An arginine flanked by a tryptophan and a tyrosine marks this largely helical site on the target, a tetratricopeptide repeat protein from Actinomycetes. The binder is a nanobody, numbered sequentially along its chain. All structures and binding outcomes here are computed predictions, not assay measurements.

Target sequence: MMAEDLTRIYDRATFLFDNKEFVKAAELFAQLAQEEPDHLEVRMWLARAYYHSAQLGRAEEVLEAVVDRWPSEAYAHLLLARTLQRAGRADEGRQHLKIAEAMGLTE

Starting nanobody, the first incumbent: EVQLVESGGRLVRTGGSLRLSCAASGYGFSNSLLGWFRQAPGKEREVVAAIFPEEGVTWYADSVKGRFTISRDNAKNTVYLQMNSLKPEDTAVYYCARADGPSGDWSYPSSYDYWGQGTQVTVSS

Here is the predicted structure of the unmutated complex.
Amino acid sequence: MMAEDLTRIYDRATFLFDNKEFVKAAELFAQLAQEEPDHLEVRMWLARAYYHSAQLGRAEEVLEAVVDRWPSEAYAHLLLARTLQRAGRADEGRQHLKIAEAMGLTE
Amino acid sequence: EVQLVESGGRLVRTGGSLRLSCAASGYGFSNSLLGWFRQAPGKEREVVAAIFPEEGVTWYADSVKGRFTISRDNAKNTVYLQMNSLKPEDTAVYYCARADGPSGDWSYPSSYDYWGQGTQVTVSS
Repeated sequence: MMAEDLTRIYDRATFLFDNKEFVKAAELFAQLAQEEPDHLEVRMWLARAYYHSAQLGRAEEVLEAVVDRWPSEAYAHLLLARTLQRAGRADEGRQHLKIAEAMGLTE
Repeated sequence: EVQLVESGGRLVRTGGSLRLSCAASGYGFSNSLLGWFRQAPGKEREVVAAIFPEEGVTWYADSVKGRFTISRDNAKNTVYLQMNSLKPEDTAVYYCARADGPSGDWSYPSSYDYWGQGTQVTVSS
């Protein structure tokens, strides 16, 4: 896929996200993540789109991979904790919340 | 095009309070990372506080914790910095900044895409 096509997809995905079309945004961000698998920002967009569309299992899977690869990403730890809380599994997210808090993020 | 305009900076006495505002134009404000930075004479620009698009998520530099509060009003496209218990060391030009991507590196100026022109805060002894 050409670089201009990826840019167009990114712009479309962020537009959809801004208009709260989270399921559709997630579909496009998933495509971008497949094309650029080591792109932290795209993975974070994808996780947020899954989170805001209540696709909590998919959000968790993405965020677990993010924190495994980038363990100092405080934002990812926080969102993972929130994802688990929404899924009724807050205890499993407690260590991630502590990591985010140790880096200065507060709720 | 995104534009950011700070206001509210003025001279205040030590121990005083001041509220800064930053009005944004353009799309996507509600999903942006917003930060307040400051630059004192002869020093590098430093992060003061950041507010994330996720509800309730903020960050503060140690030097301002408990004294400053960042908040946002997405309906007005505005970010605020409430500054209490001001000290002479808080004297600086204060800048608001905006980043449109979900980055975890809010402490670096290079992470922000848009900047205001700054507003001067002077805290007298």

## Variant 1: N31R + E54Y

In CDR1, Asn31 rests on target Phe17 and hydrogen-bonds to Asp18. In CDR2, Glu54 forms a salt bridge with target Arg48 and a hydrogen bond with Tyr75. The variant comes out far behind in the prediction, with no reliable pose. Either larger side chain could disrupt these polar pairings.

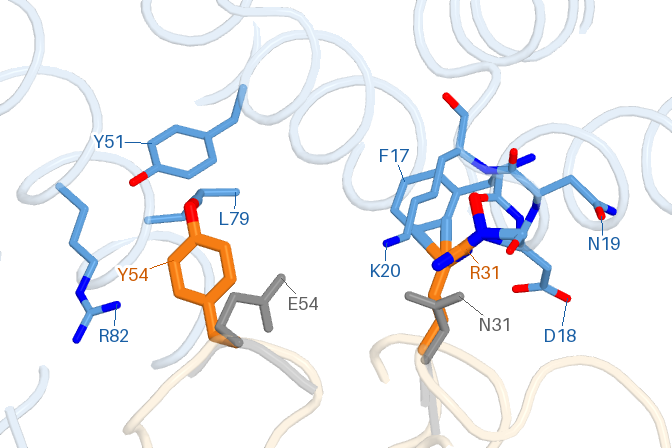
N31R + E54Y near target Phe17, Asp18 and Arg82, with old side chains gray, new ones orange and target residues blue. These views use one predicted model apiece and draw its polar contacts as dashes; only those that persist from model to model count as bonds in the text.

## Variant 2: P102K

Pro102 in CDR3 nestles against target Glu41, Met44 and Trp45. Lysine falls behind and finds no convincing placement. A long, charged chain probably suits this partly hydrophobic patch poorly.

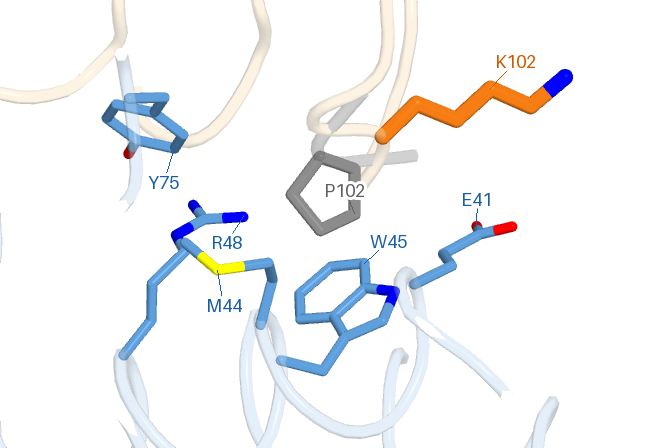
P102K beside target Glu41, Met44, Trp45 and Arg48.

## Variant 3: Y27V + W59S

Binder Tyr27 has no steady partner, while Trp59 lies on the target loop at Gly104 and Leu105. The pair comes out far ahead and becomes the incumbent. Ser59 only grazes the loop, but binder Asn31 gains target Trp45 and Arg48, and binder Pro53 reaches target Tyr75. Shedding bulk may let the nanobody settle differently.

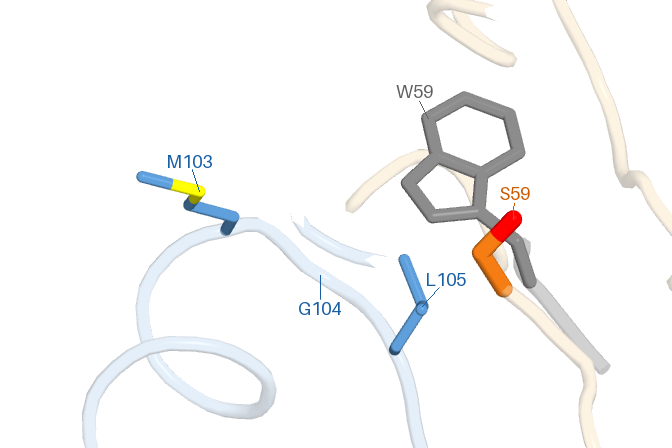
W59S beside target Met103, Gly104 and Leu105.

## Variant 4: S30R + S59W

Binder Ser30 makes no lasting contact, and Ser59 skims the target loop. The prediction puts this variant far behind. Arg30 bonds to the backbone of target Asp18 but approaches the like-charged Lys20. Trp59 covers the loop again, and the recent gains at binder Asn31 and Pro53 vanish, suggesting a return to the earlier seating.

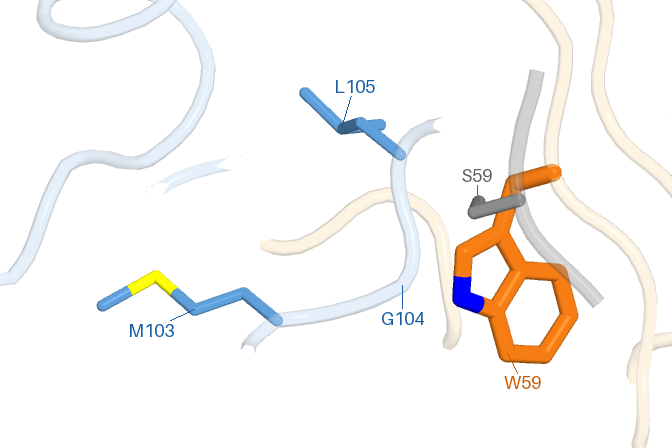
S59W with target Met103, Gly104 and Leu105.

## Variant 5: N31R + G56S + D100P + S103L

Binder Asn31 engages target Phe17, Asp18, Trp45 and Arg48, and binder Ser103 meets target Tyr75. The other replaced residues make glancing contacts. This set finishes far behind, without a dependable pose. Arginine may not fit asparagine's niche, though any of the replacements could contribute.

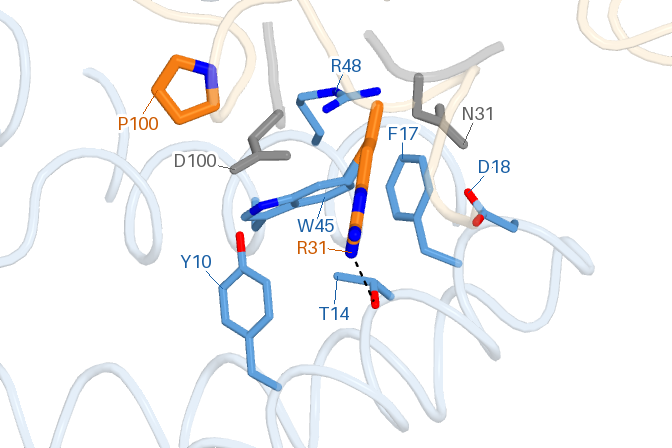
N31R + D100P among target Tyr10, Phe17, Asp18 and Trp45.

## Variant 6: N31D + P53V + E55D + W106P

Besides Asn31's network, this alters binder Pro53, which leans on target Arg48 and Tyr75. Binder Glu55 bonds through its backbone to target Arg82, and binder Trp106 to the backbone of target Met103. The variant trails by a wide margin. Its pose is uncertain, but repulsion between the new Asp31 and target Asp18 is one possible cause.

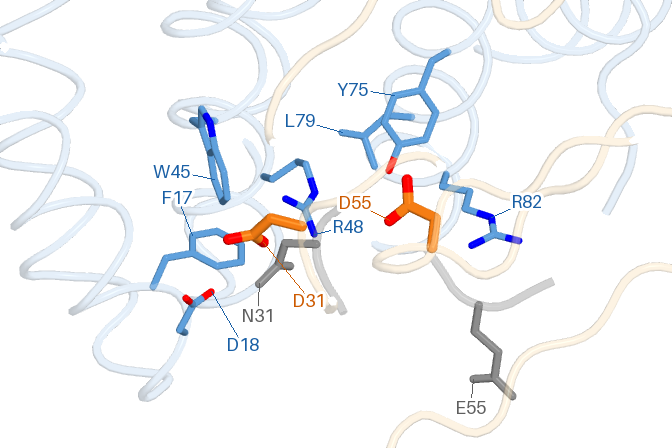
N31D + E55D laid onto the earlier design's pose, near target Asp18, Arg48 and Arg82.

## Variant 7: G104R

Binder Gly104 brushes target Glu73. Arginine comes out behind. It scarcely reaches target Glu41, and although binder Ser103 gains target Leu40, binder Asn31 and Pro53 lose packing. Glycine's small size or flexibility probably helps CDR3 sit well.

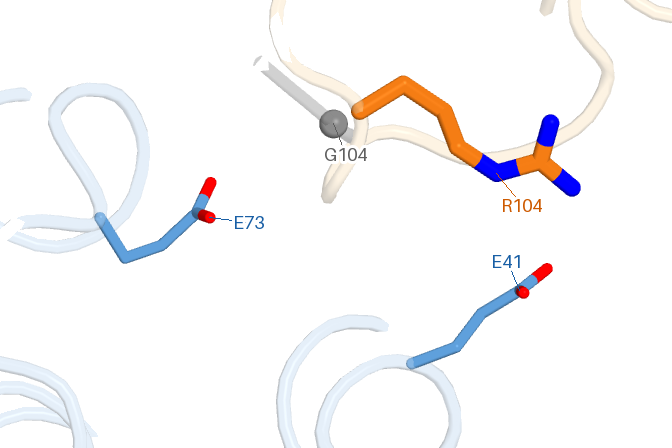
G104R with target Glu41 and Glu73.

## Variant 8: S59W

Binder Ser59, lightly touching target Gly104 and Leu105, now changes alone. The result lands far behind in the prediction. Trp59 covers both residues and bonds to the backbone of target Met103, while binder Trp106 gains target Ala74 and Leu105. Yet binder Asn31 again loses target Trp45 and Arg48. In this background, bulk at the loop seems to cost a better fit elsewhere.

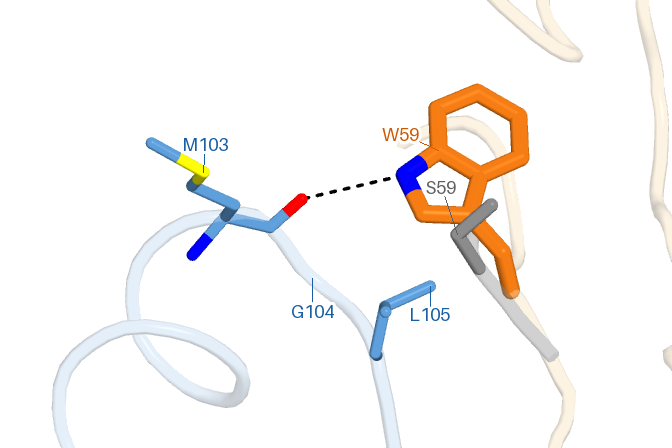
S59W against target Met103, Gly104 and Leu105.

## Variant 9: V27Y + G28L + S30R + S32V

Of these CDR1 residues, only Gly28 even grazes the target, at Asp18. The variant moves ahead and is the new incumbent. Tyr27 hydrogen-bonds to target Thr14, and Leu28 lies across target Thr14, Asp18 and Trp45. Arg30 bonds to the backbone of target Asp18, while Val32 finds no steady partner. A broader CDR1 footprint plausibly explains the gain.

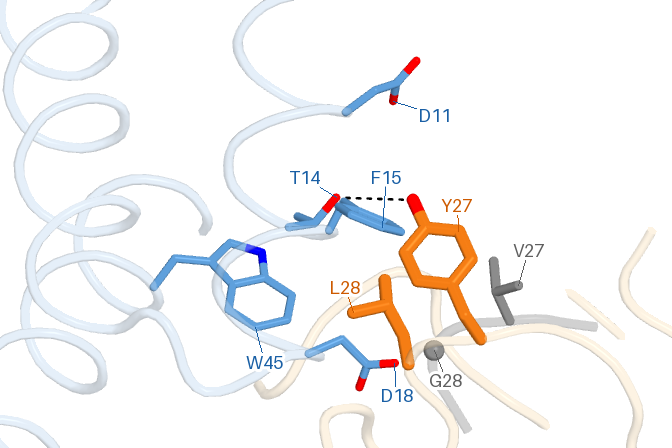
V27Y + G28L beside target Thr14, Asp18 and Trp45.

## Variant 10: E55W + S59H + P102L + G104H

Binder Glu55 and Ser59 hydrogen-bond to target Arg82 and Gly104, respectively. Pro102 sits against target Glu41, Trp45 and Arg48, and the binder's own Gly104 skims target Glu73. The combination drops far behind, with no trustworthy pose. Every replacement adds bulk, so crowding is plausible.

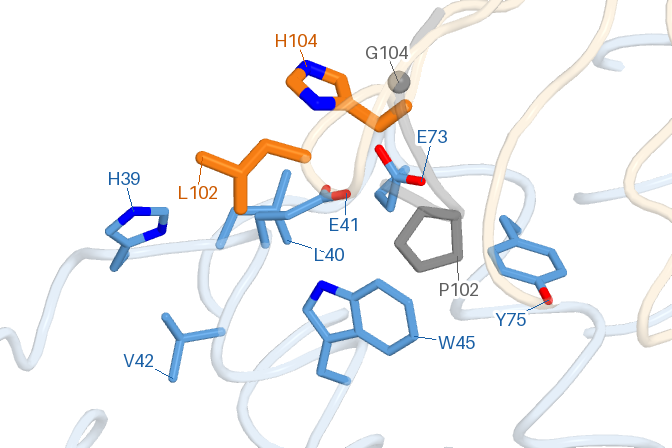
P102L + G104H superimposed on the earlier pose, near target Glu41, Trp45 and Glu73.

## Variant 11: P102V

Binder Pro102 contacts target Glu41, Trp45 and Arg48. Valine comes out far behind the incumbent. It trades target Glu41 for Tyr75, while binder Tyr27 and Leu28 both lose target Thr14. Here, accommodating valine appears to pull CDR1 from its patch.

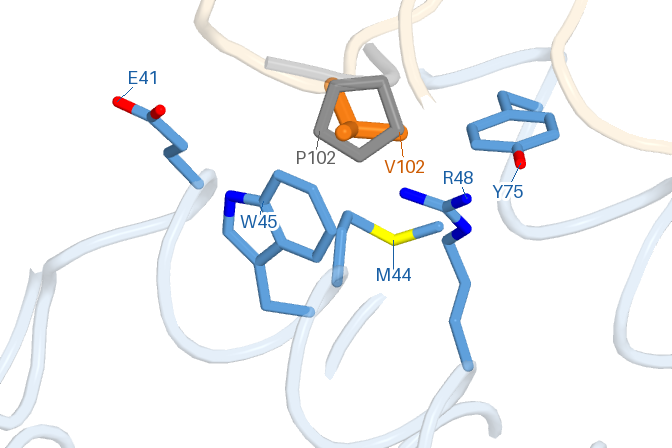
P102V among target Glu41, Trp45, Arg48 and Tyr75.

## Variant 12: E54A + G56Y + V57N + D100M

Binder Glu54 pairs with target Arg48 and hydrogen-bonds to His52 and Tyr75. Binder Val57 rests on target Leu78 and Leu105, while the other replaced residues hardly engage. This variant is predicted far behind, its placement unresolved. Removing a salt bridge and putting an amide against leucines are both likely costs.

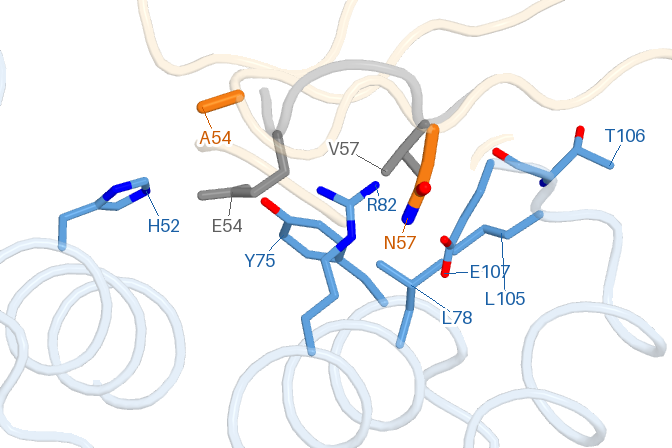
E54A + V57N overlaid on the earlier pose, near target His52, Tyr75, Leu78 and Leu105.

## Variant 13: L28G

Binder Leu28 spans target Thr14, Asp18 and Trp45. Removing its side chain leaves the design behind. Gly28 keeps only a faint contact with target Asp18, and binder Tyr27 shifts its hydrogen bond from target Thr14 to the Phe15 backbone. Leucine probably both supplies packing and positions its neighbours.

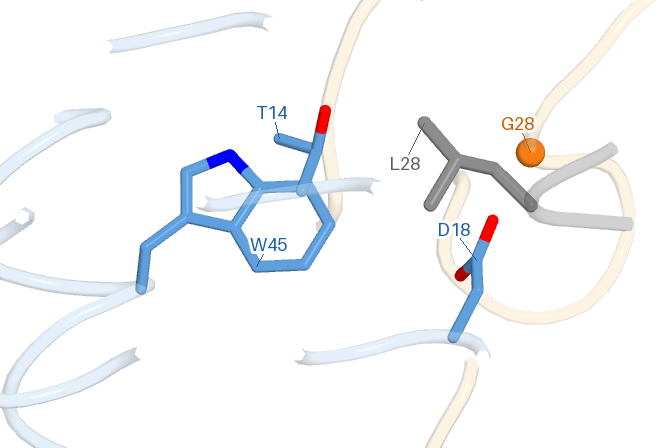
L28G with target Thr14, Asp18 and Trp45.

## Variant 14: Y27N + F52H + G56M + V57D

Binder Tyr27 bonds to target Thr14, and Gly56 skirts the target's tail. Binder Phe52 and Val57 together cover target Tyr75, Leu78 and Leu105. The prediction places the variant far behind and yields no firm pose. Polar groups on that hydrophobic patch may be responsible, since burying them means stripping away water.

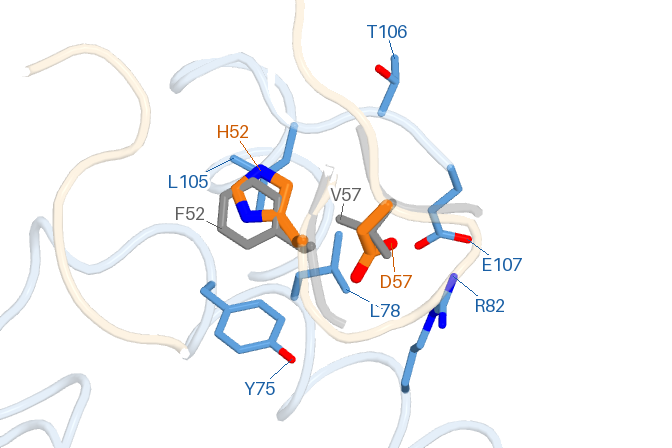
F52H + V57D laid onto the earlier pose, beside target Tyr75, Leu78 and Leu105.

## Variant 15: S59W + W106P + D113H

Binder Ser59 and Trp106 bond to the target backbone at Gly104 and Met103, respectively, while binder Asp113 has no steady contact. This variant comes out ahead and takes over as incumbent. Trp59 lies on the loop and assumes the bond to target Met103, and neither Pro106 nor His113 steadily touches the target. Binder Asn31 keeps its partners this time. The loop may accommodate one tryptophan better than two, although no variant isolates W106P.

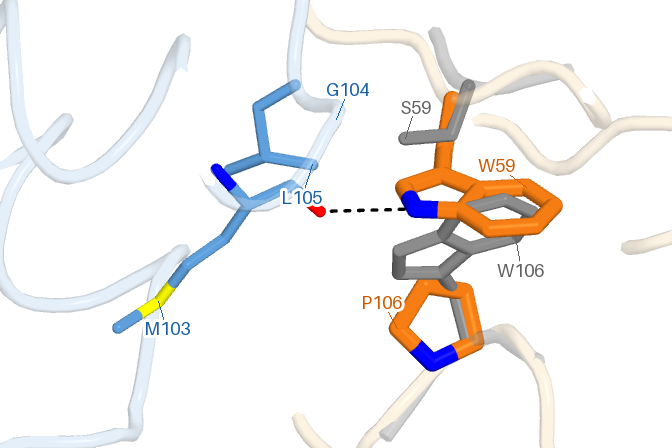
S59W + W106P near target Met103, Gly104 and Leu105.

## Variant 16: P102V

Binder Pro102 still meets target Glu41, Trp45 and Arg48. Valine now pulls ahead in the prediction and is carried forward. It fits against target Met44, Arg48 and Tyr75, and its backbone bonds to Glu41. Binder Tyr27 regains packing on target Thr14, a contact this same replacement removed in variant 11. The reversal must depend on the replacements of variant 15, perhaps because Pro106 reshapes CDR3.

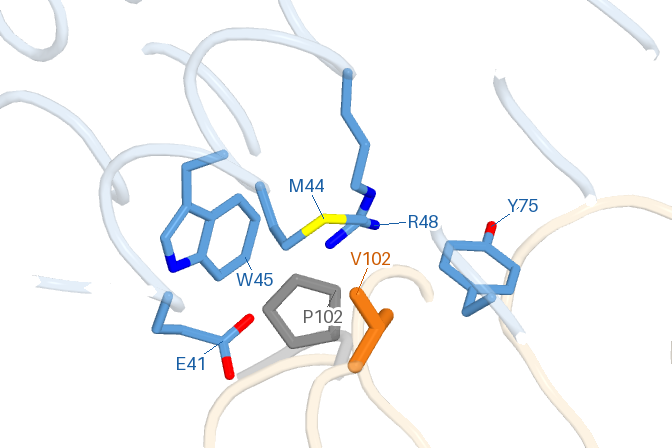
P102V amid target Glu41, Met44, Arg48 and Tyr75.

## Variant 17: N31H + F52H + D100Y + V102N

Binder Asn31 bonds to target Asp18 and Arg48, binder Phe52 and Val102 share target Tyr75, and binder Asp100 grazes target Tyr10 and Trp45. The variant ends far behind, lacking a credible pose. Making two hydrophobic contacts polar while disturbing Asn31 probably removes too much support.

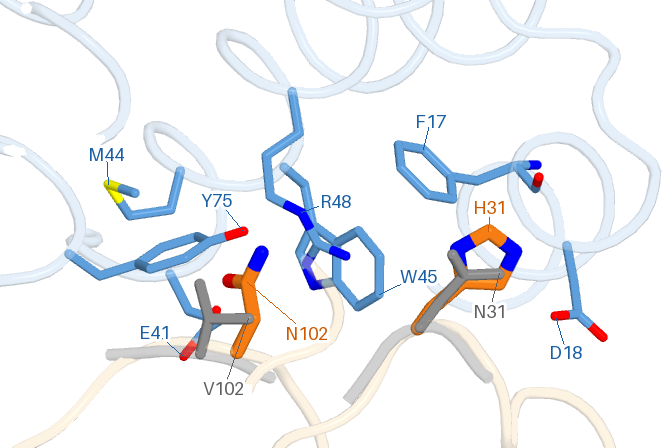
N31H + V102N placed on the earlier pose, near target Asp18, Met44, Arg48 and Tyr75.

## What the target favors

Variant 16 is the best design overall, far ahead of the start in the prediction and with a confidently modelled interface. It differs from the start by G28L + S30R + S32V + P102V + W106P + D113H.

Final sequence: EVQLVESGGRLVRTGGSLRLSCAASGYLFRNVLLGWFRQAPGKEREVVAAIFPEEGVTWYADSVKGRFTISRDNAKNTVYLQMNSLKPEDTAVYYCARADGVSGDPSYPSSYHYWGQGTQVTVSS

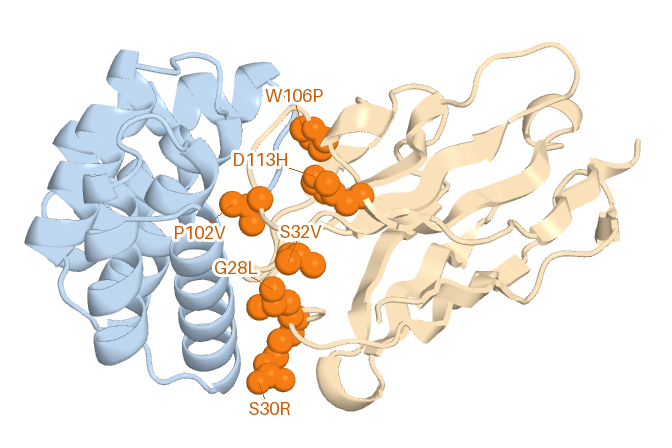
The final complex, with the target pale blue, the binder pale orange and side chains that differ from the start as orange spheres.

In CDR1, the predictions favor Tyr27 and a hydrophobic Leu28 over target Thr14, with the compact amide of Asn31 bonding to target Asp18. In CDR2, they favor nonpolar Phe52 and Val57 on target Tyr75, Leu78 and Leu105, and a polar Glu54 beside target His52. Binder Thr58 adds a backbone pairing with target Thr106. Support for binder positions 27, 31, 52, 54 and 57 comes only from combined replacements.

In CDR3, the predictions favor glycine at 104 and a small nonpolar residue at 102, proline or valine depending on the background. They argue against long positive side chains at either position, polar groups on the leucine patch, and tryptophans at both binder positions 59 and 106, where added contacts appear to come at the expense of CDR1.